# A nanobody against a calcineurin-like phosphoesterase

A phenylalanine on a loop of the target lies against three nonpolar side chains of the starting nanobody. The target is a calcineurin-like phosphoesterase domain-containing protein from Paenibacillus baekrokdamisoli.

Target sequence: MHSSGGLFHVPLCIIIGFPFFHEDSHHIYVHAGLNPQYENWKEQTKHEFMYIKEPFLNHPTTVDKIVVFGHTKAMDIHGKADVWFGGDKIGIDGGCAYGLQLNCLEIRGKNDYAVYSVNCSHHEQPSEADGIVLKKR

Starting nanobody: EVQLQESGGGLVQAGGSLRLSCAASGSISSIHEMGWYRQAPGKQREVVAVILPGGIRAYVDSVKGRFTISRDNAKNTVYLQMNSLKPEDTAVYYCNVALDPRGSDQEWGKGTLVTVSS

Co-folded model of the target and the binder:
């Protein structure tokens, strides 16, 4: 169990759990993204939580929180394997299975982030374990 | 066409400070994410810090608490205040700007050398 507003080391292990999301005071954590066409984003299908790209990537979100997501690698978004900061969304997938990076996002609070990355030049499988480090306790 | 003008690099002793600046000019409709990246000899380029127009900032963990990124949106300029410099901070520092919200159109500076001597 994770308390809201803290720093925790939380891997994005969305495929192993129900519910398919996690939420704190300022962020929503999902594997792939949020479909902006839902009034209540929690009612999205399992498939959308796991695989969505559009309309999520190319449209502003409709939620009041920053959406932290993976699945679509950052290289395909902003041409760099580094974490993508889109304003309303943060893309953390570094493309480790493609020989790029394994990213970790540390969230210290609203608008206060740190990143850590390691080179994955010898990995060939997708890693759904790109991590988010949240304050613990 | 957008050009980036970097300044502020140089030689400094460990524990010292430097302030990097990067101004974007030319045919600019909008600037979104701005950031600093660095490449030490024989290593891959790594992110140092990024900043969004609204002030969201992120840092690589090794510089957190020592470096501060800031921007002046009216001048299309990004800054990096580097305090408590260490020899491992020695690198060529590059400015990068995103010219669209998604960042698919972007520009890189030529780089400015920072050398931190022990």
């Amino acid at each position: 169990m994770h308390s809201s507003g803290g720093l925790f080391h939380v891997p994005l292990c969305i495929i192993i759990g129900f519910p398919f999301f996690h939420e704190d005071s300022h962020h929503i954590y999902v594997h792939a993204g949020l479909n902006p066409q839902y009034e209540n984003w929690k009612e999205q299908t399992k498939h959308e939580f796991m695989y969505i790209k559009e309309p999520f990537l190319n449209h502003p979100t409709t939620v009041d929180k920053i959406v932290v997501f993976g699945h679509t690698k950052a290289m395909d978004i902003h041409g760099k394997a580094d974490v993508w900061f889109g304003g309303d969304k943060i893309g953390i997938d570094g493309g480790c299975a493609y020989g790029l990076q394994l990213n970790c996002l540390e969230i210290r609070g609203k608008n206060d982030y740190a990143v850590y990355s390691v080179n994955c030049s010898h990995h060939e499988q997708p890693s759904e374990a790109d991590g988010i480090v949240l304050k613990k306790r | 066409e957008v050009q980036l003008q970097e300044s502020g690099g140089g030689l400094v002793q460990a524990g010292g400070s430097l302030r990097l600046s990067c101004a974007a000019s030319g045919s600019i409709s909008s600037i979104h994410e701005m950031g600093w990246y660095r490449q030490a000899p024989g290593k891959q380029r790594e992110v140092v810090a990024v900043i969004l127009p609204g002030g969201i900032r992120a840092y690589v963990d090794s510089v957190k608490g020592r470096f501060t990124i800031s921007r002046d949106n009216a001048k299309n300029t990004v800054y990096l205040q580097m305090n408590s410099l260490k020899p491992e901070d020695t690198a060529v520092y590059y400015c990068n700007v995103a010219l669209d919200p998604r960042g698919s159109d972007q520009e890189w500076g030529k780089g400015t050398l920072v050398t931190v001597s022990s």

Numbering is sequential along each chain and follows no antibody scheme. All structures and outcomes here are computed predictions about the interface, not measurements.

That phenylalanine, target F85, meets V50, L52 and A58 of the binder's CDR2. Nearby, the backbone of binder R57, Y59 and D61 pairs with the target strand carrying Y113 and V115. In CDR3, binder R102 forms a salt bridge with target E54, hydrogen-bonds to N58 and rests against I77.

Candidate 1. With L52H, R57L, N96W and R102T, predicted affinity is far lower than at the start, and no reliable pose emerges. The edits replace a nonpolar partner of target F85, a residue paired with the target strand, a hydrogen-bond partner of target K80 and the arginine that reaches target E54. Any of them could be responsible.

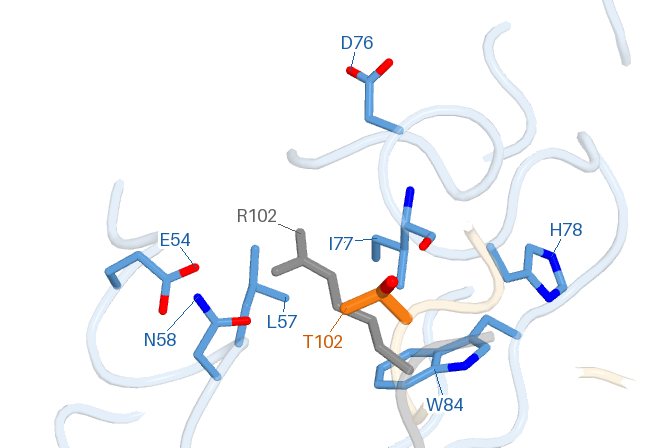
R102T laid onto the earlier pose, with the old side chain gray, the new one orange, and target residues including E54, N58 and I77 blue. Dashes in these pictures mark polar contacts in a single prediction; only those that persist from model to model count as bonds in the text.

Candidate 2. S104D, in CDR3, is expected to hurt greatly. The serine only grazes target I77 and H78, and the variant cannot be placed with confidence. An added negative charge may be unwelcome here, but the contacts do not explain so large a loss.

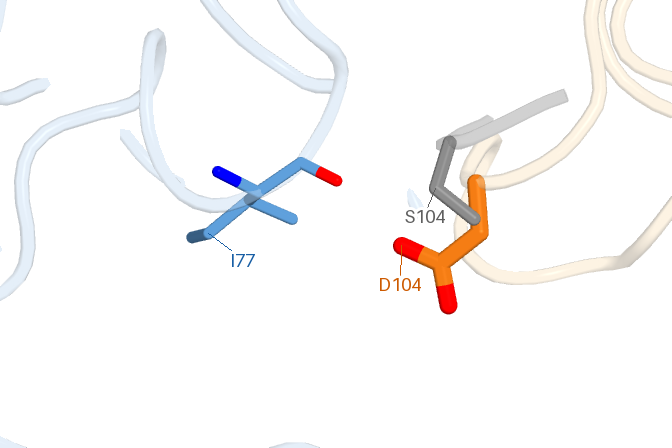
S104D beside target I77.

Candidate 3. R102L underperforms the starting design by a wide margin in silico, leaving the pose uncertain. Leucine could in principle still lie against target I77, but its side chain can neither pair with the charge of target E54 nor hydrogen-bond to N58. The arginine's long reach and polar tip therefore seem important.

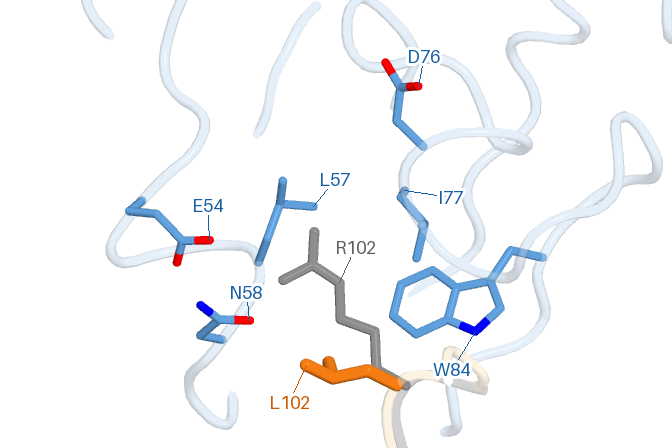
R102L laid onto the earlier pose, near target E54, N58 and I77.

Candidate 4. A98Q, in CDR3, is expected to help, and gives the best design so far. Alanine has no steady contact, whereas glutamine hydrogen-bonds to target H78 and K80, probably because its amide spans a gap that a methyl group cannot. Elsewhere, binder H32 gains contacts with target F85 and G86, and binder I56 with F85, while binder R102 loses a backbone hydrogen bond to target W84.

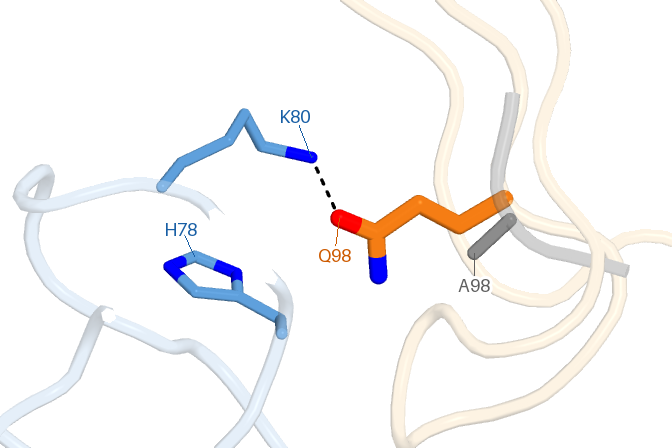
A98Q with target H78 and K80.

Candidate 5. The combination of E33R, R57M, Q98V and G103M is far inferior by the score to candidate 4, and has no dependable pose. Valine cannot make the glutamine's hydrogen bonds to target H78 and K80. However, the charge reversal near target F85, the replacement of binder R57 and the loss of a flexible CDR3 glycine may also contribute.

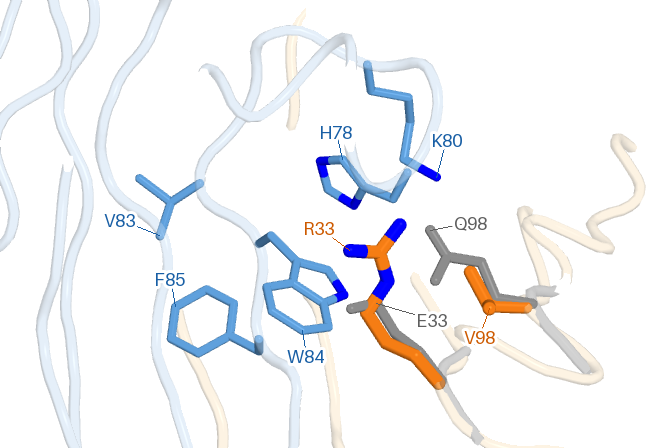
E33R and Q98V laid onto the earlier pose, near target H78, K80 and F85.

Candidate 6. A58V leaves predicted affinity about the same and is not kept. Valine retains the contacts with target F85 and Y113 and adds A114 and V115. Meanwhile, binder V50 and I56 lose touch with target F85, and binder H32 with target G86, so gains and losses may cancel.

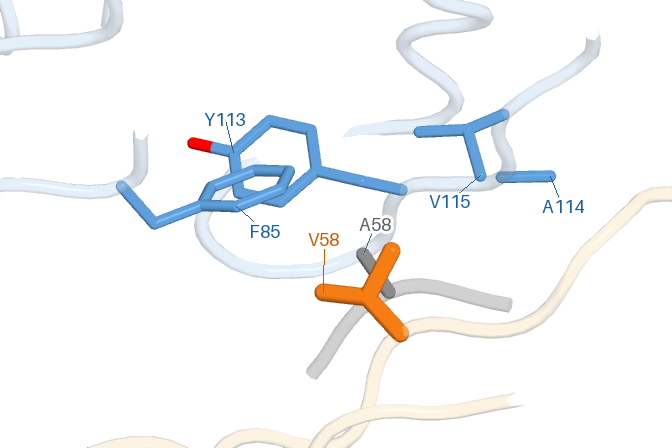
A58V among target F85, Y113, A114 and V115.

Candidate 7. H32F together with A58V outperforms candidate 4 in silico, and both edits are carried forward. In CDR1, phenylalanine gives up the histidine's hydrogen bond to the backbone of target F85 but still lies against G86. Binder V58 contacts target F85 and Y113, and binder V60 now reaches target V115. Since A58V alone is neutral, the gain probably comes from H32F or its pairing with valine. A nonpolar ring may suit the exposed backbone of a glycine.

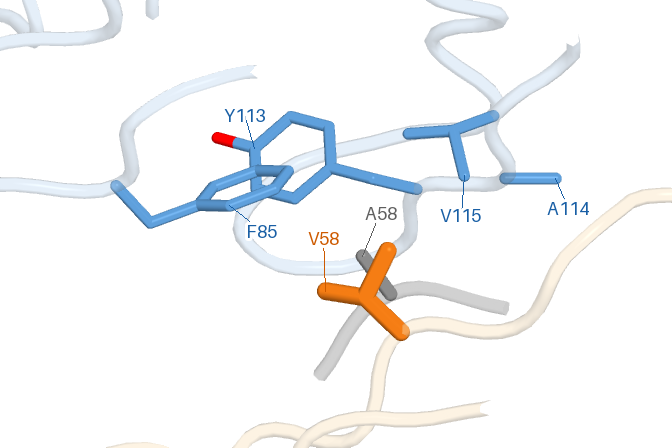
A58V with target F85 and the strand residues Y113, A114 and V115.

Candidate 8. With G54K, G55D, Y59L and L99F, the nanobody is expected to be a stronger binder, and it becomes the best design so far. Neither glycine had a steady contact; now binder K54 makes a backbone hydrogen bond to target N111, which binder D55 brushes. Binder L59 pairs through its backbone with target Y113 as well as V115, while binder F99 has no lasting contact. The pose shifts, bringing binder I56 against target G87 and Y113 and letting framework Y37 hydrogen-bond to target K80, although contacts with target D82 and N119 are lost. A closer fit along the strand may explain the gain, but no single edit can be credited.

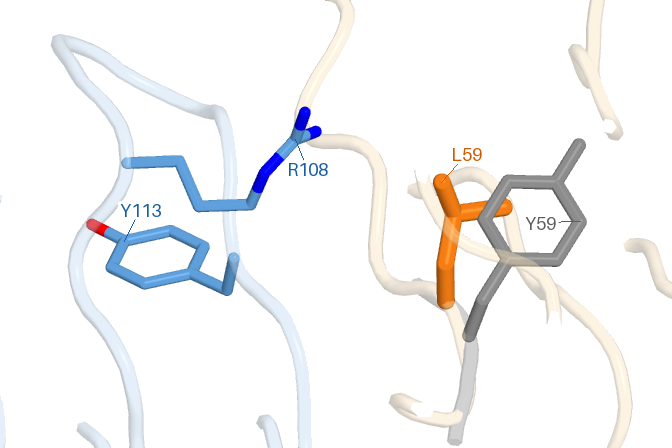
Y59L beside target R108 and Y113.

Candidate 9. After I56L, predicted affinity is far lower than for candidate 8. Leucine still touches target N111 and Y113 but loses G87. The pose shifts, and binder K54 and R57 both lose their backbone hydrogen bonds to target N111. The two side chains are the same size, so the position of the branch probably matters for seating CDR2.

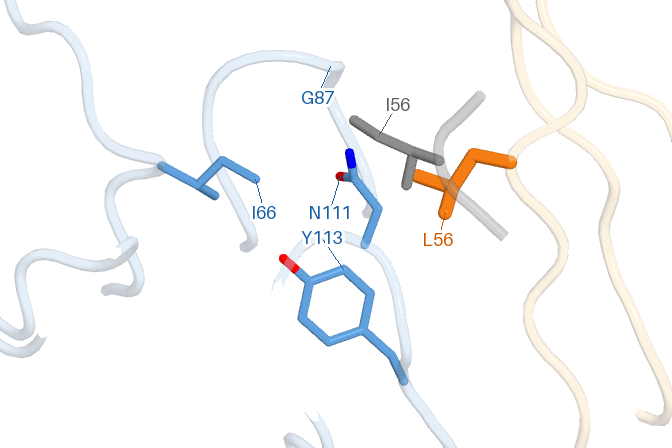
I56L among target I66, G87, N111 and Y113.

Candidate 10. L59A is about level by the score with candidate 8, which remains the best design so far. Alanine preserves the backbone hydrogen bonds to target Y113 and V115, suggesting that this position works mainly through its main chain. Binder K64 trades its salt bridge with target E106 for contacts with A114 and the like-charged R108.

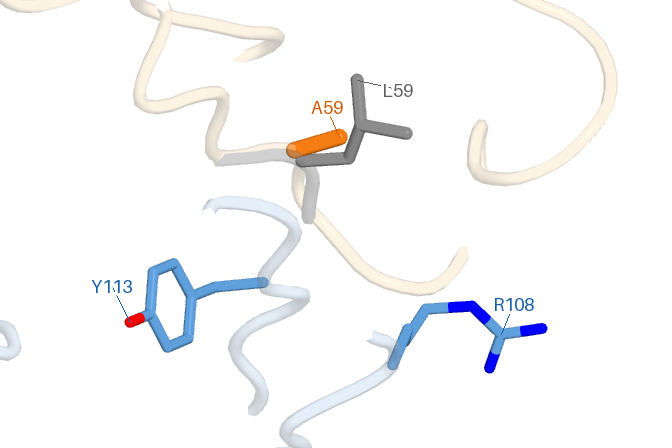
L59A beside target R108 and Y113.

Candidate 11. Together, F32Y, I56L, L59I and R102F are expected to hurt severely, and no trustworthy pose is found. I56L is already costly alone, and phenylalanine cannot reproduce the hydrogen bonds from binder R102 to target N58 and the backbone of L57. The effects of the other two edits cannot be separated out.

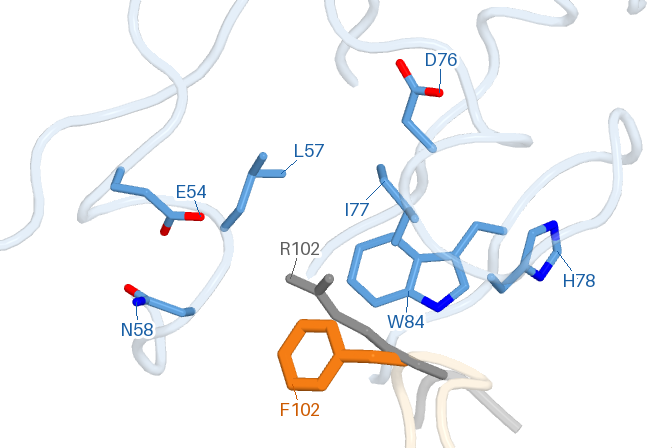
R102F with target residues including L57, N58 and I77.

Candidate 12. The design with F32M and R57N is expected to be a much weaker binder than candidate 8. Methionine loses the ring's contacts with target G86 and G87, and asparagine loses the backbone pairing with target N111 and Y113 as the pose shifts. Backbone bonds can depend on how side chains seat a loop, though either edit could be the cause here.

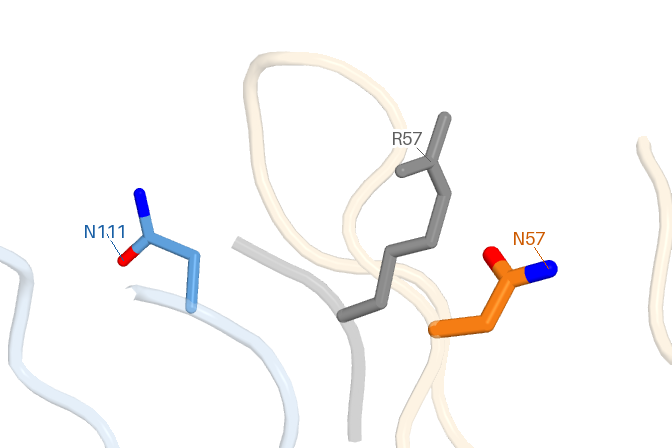
R57N near target N111.

Candidate 13. E33F with L59I heavily underperforms the best design so far in silico. The nanobody takes a different pose, in which its residue 33 leaves the edge of target F85 for V118 and its residue 59 has no steady contact. A bulky ring at 33 or a β-branched residue at 59 may be incompatible with the earlier arrangement.

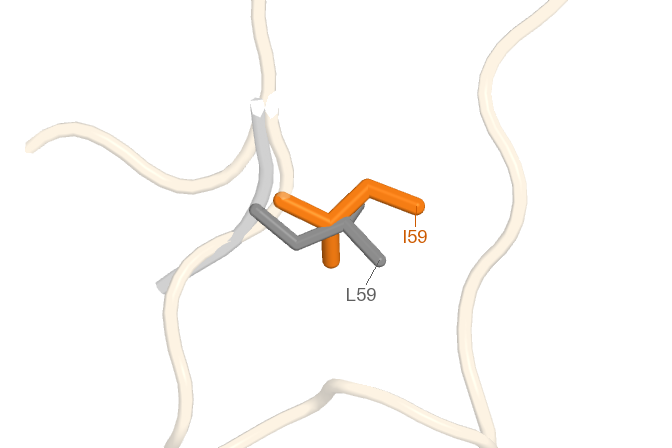
L59I, with the old binder laid onto the new pose and no target residue close enough to draw.

Candidate 14. With E33I, L52F, V58T and R102H, the design is far inferior by the score to candidate 8. It docks differently: binder F52 leaves target F85 for a patch including L102, Y116 and I132, and binder T58 hydrogen-bonds to target E128. Binder I33 meets target V118, and binder H102 meets target V115 and S117. These new contacts apparently do not make up for those abandoned.

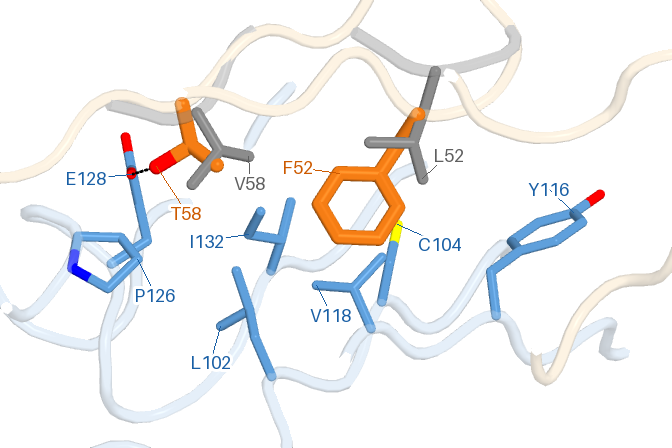
L52F and V58T, with the old binder laid onto the new pose, near target L102, Y116, V118, E128 and I132.

Candidate 15. K54L with P101M makes predicted affinity far lower than for candidate 8, and the pose is unresolved. Binder K54 and P101 had made backbone hydrogen bonds to target N111 and W84, respectively. Losing proline may loosen CDR3, or leucine may suit the CDR2 loop poorly; the contacts do not distinguish these possibilities.

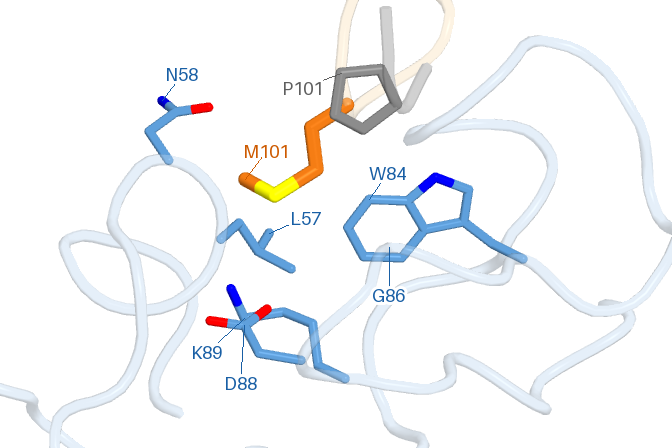
P101M with target residues including N58, W84 and G86.

The best design overall is candidate 8, which carries H32F, G54K, G55D, A58V, Y59L, A98Q and L99F. Its predicted affinity is far higher than that of the starting nanobody, and its interface is modelled with confidence.

Final sequence: EVQLQESGGGLVQAGGSLRLSCAASGSISSIFEMGWYRQAPGKQREVVAVILPKDIRVLVDSVKGRFTISRDNAKNTVYLQMNSLKPEDTAVYYCNVQFDPRGSDQEWGKGTLVTVSS

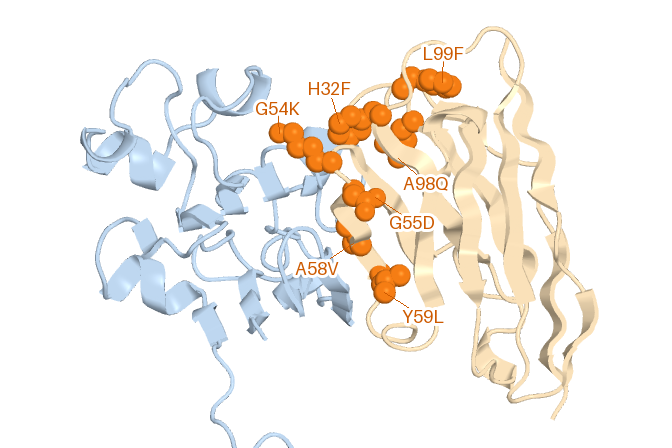
The final complex, with the target pale blue, the binder pale orange and the side chains that differ from the start as orange spheres.

The predictions favor a binder whose backbone at 54, 57, 59 and 61 hydrogen-bonds along target N111, Y113 and V115, with nonpolar L52 and V58 covering target F85. They prefer isoleucine to leucine at binder position 56, while leucine and alanine serve about equally at 59. Binder F32, in the company of V58, suits the target's G86 and G87. In CDR3, they favor arginine at 102, reaching target L57, N58 and I77, and glutamine over alanine at 98, although the glutamine's hydrogen bonds are not among the main contacts of the final model.

The clearest edits to avoid are I56L, R102L and S104D, each predicted to be very costly alone. Replacements of binder E33, L52, R57 and P101 appear only in combinations that fare poorly, so keeping those residues is prudent but less firmly supported.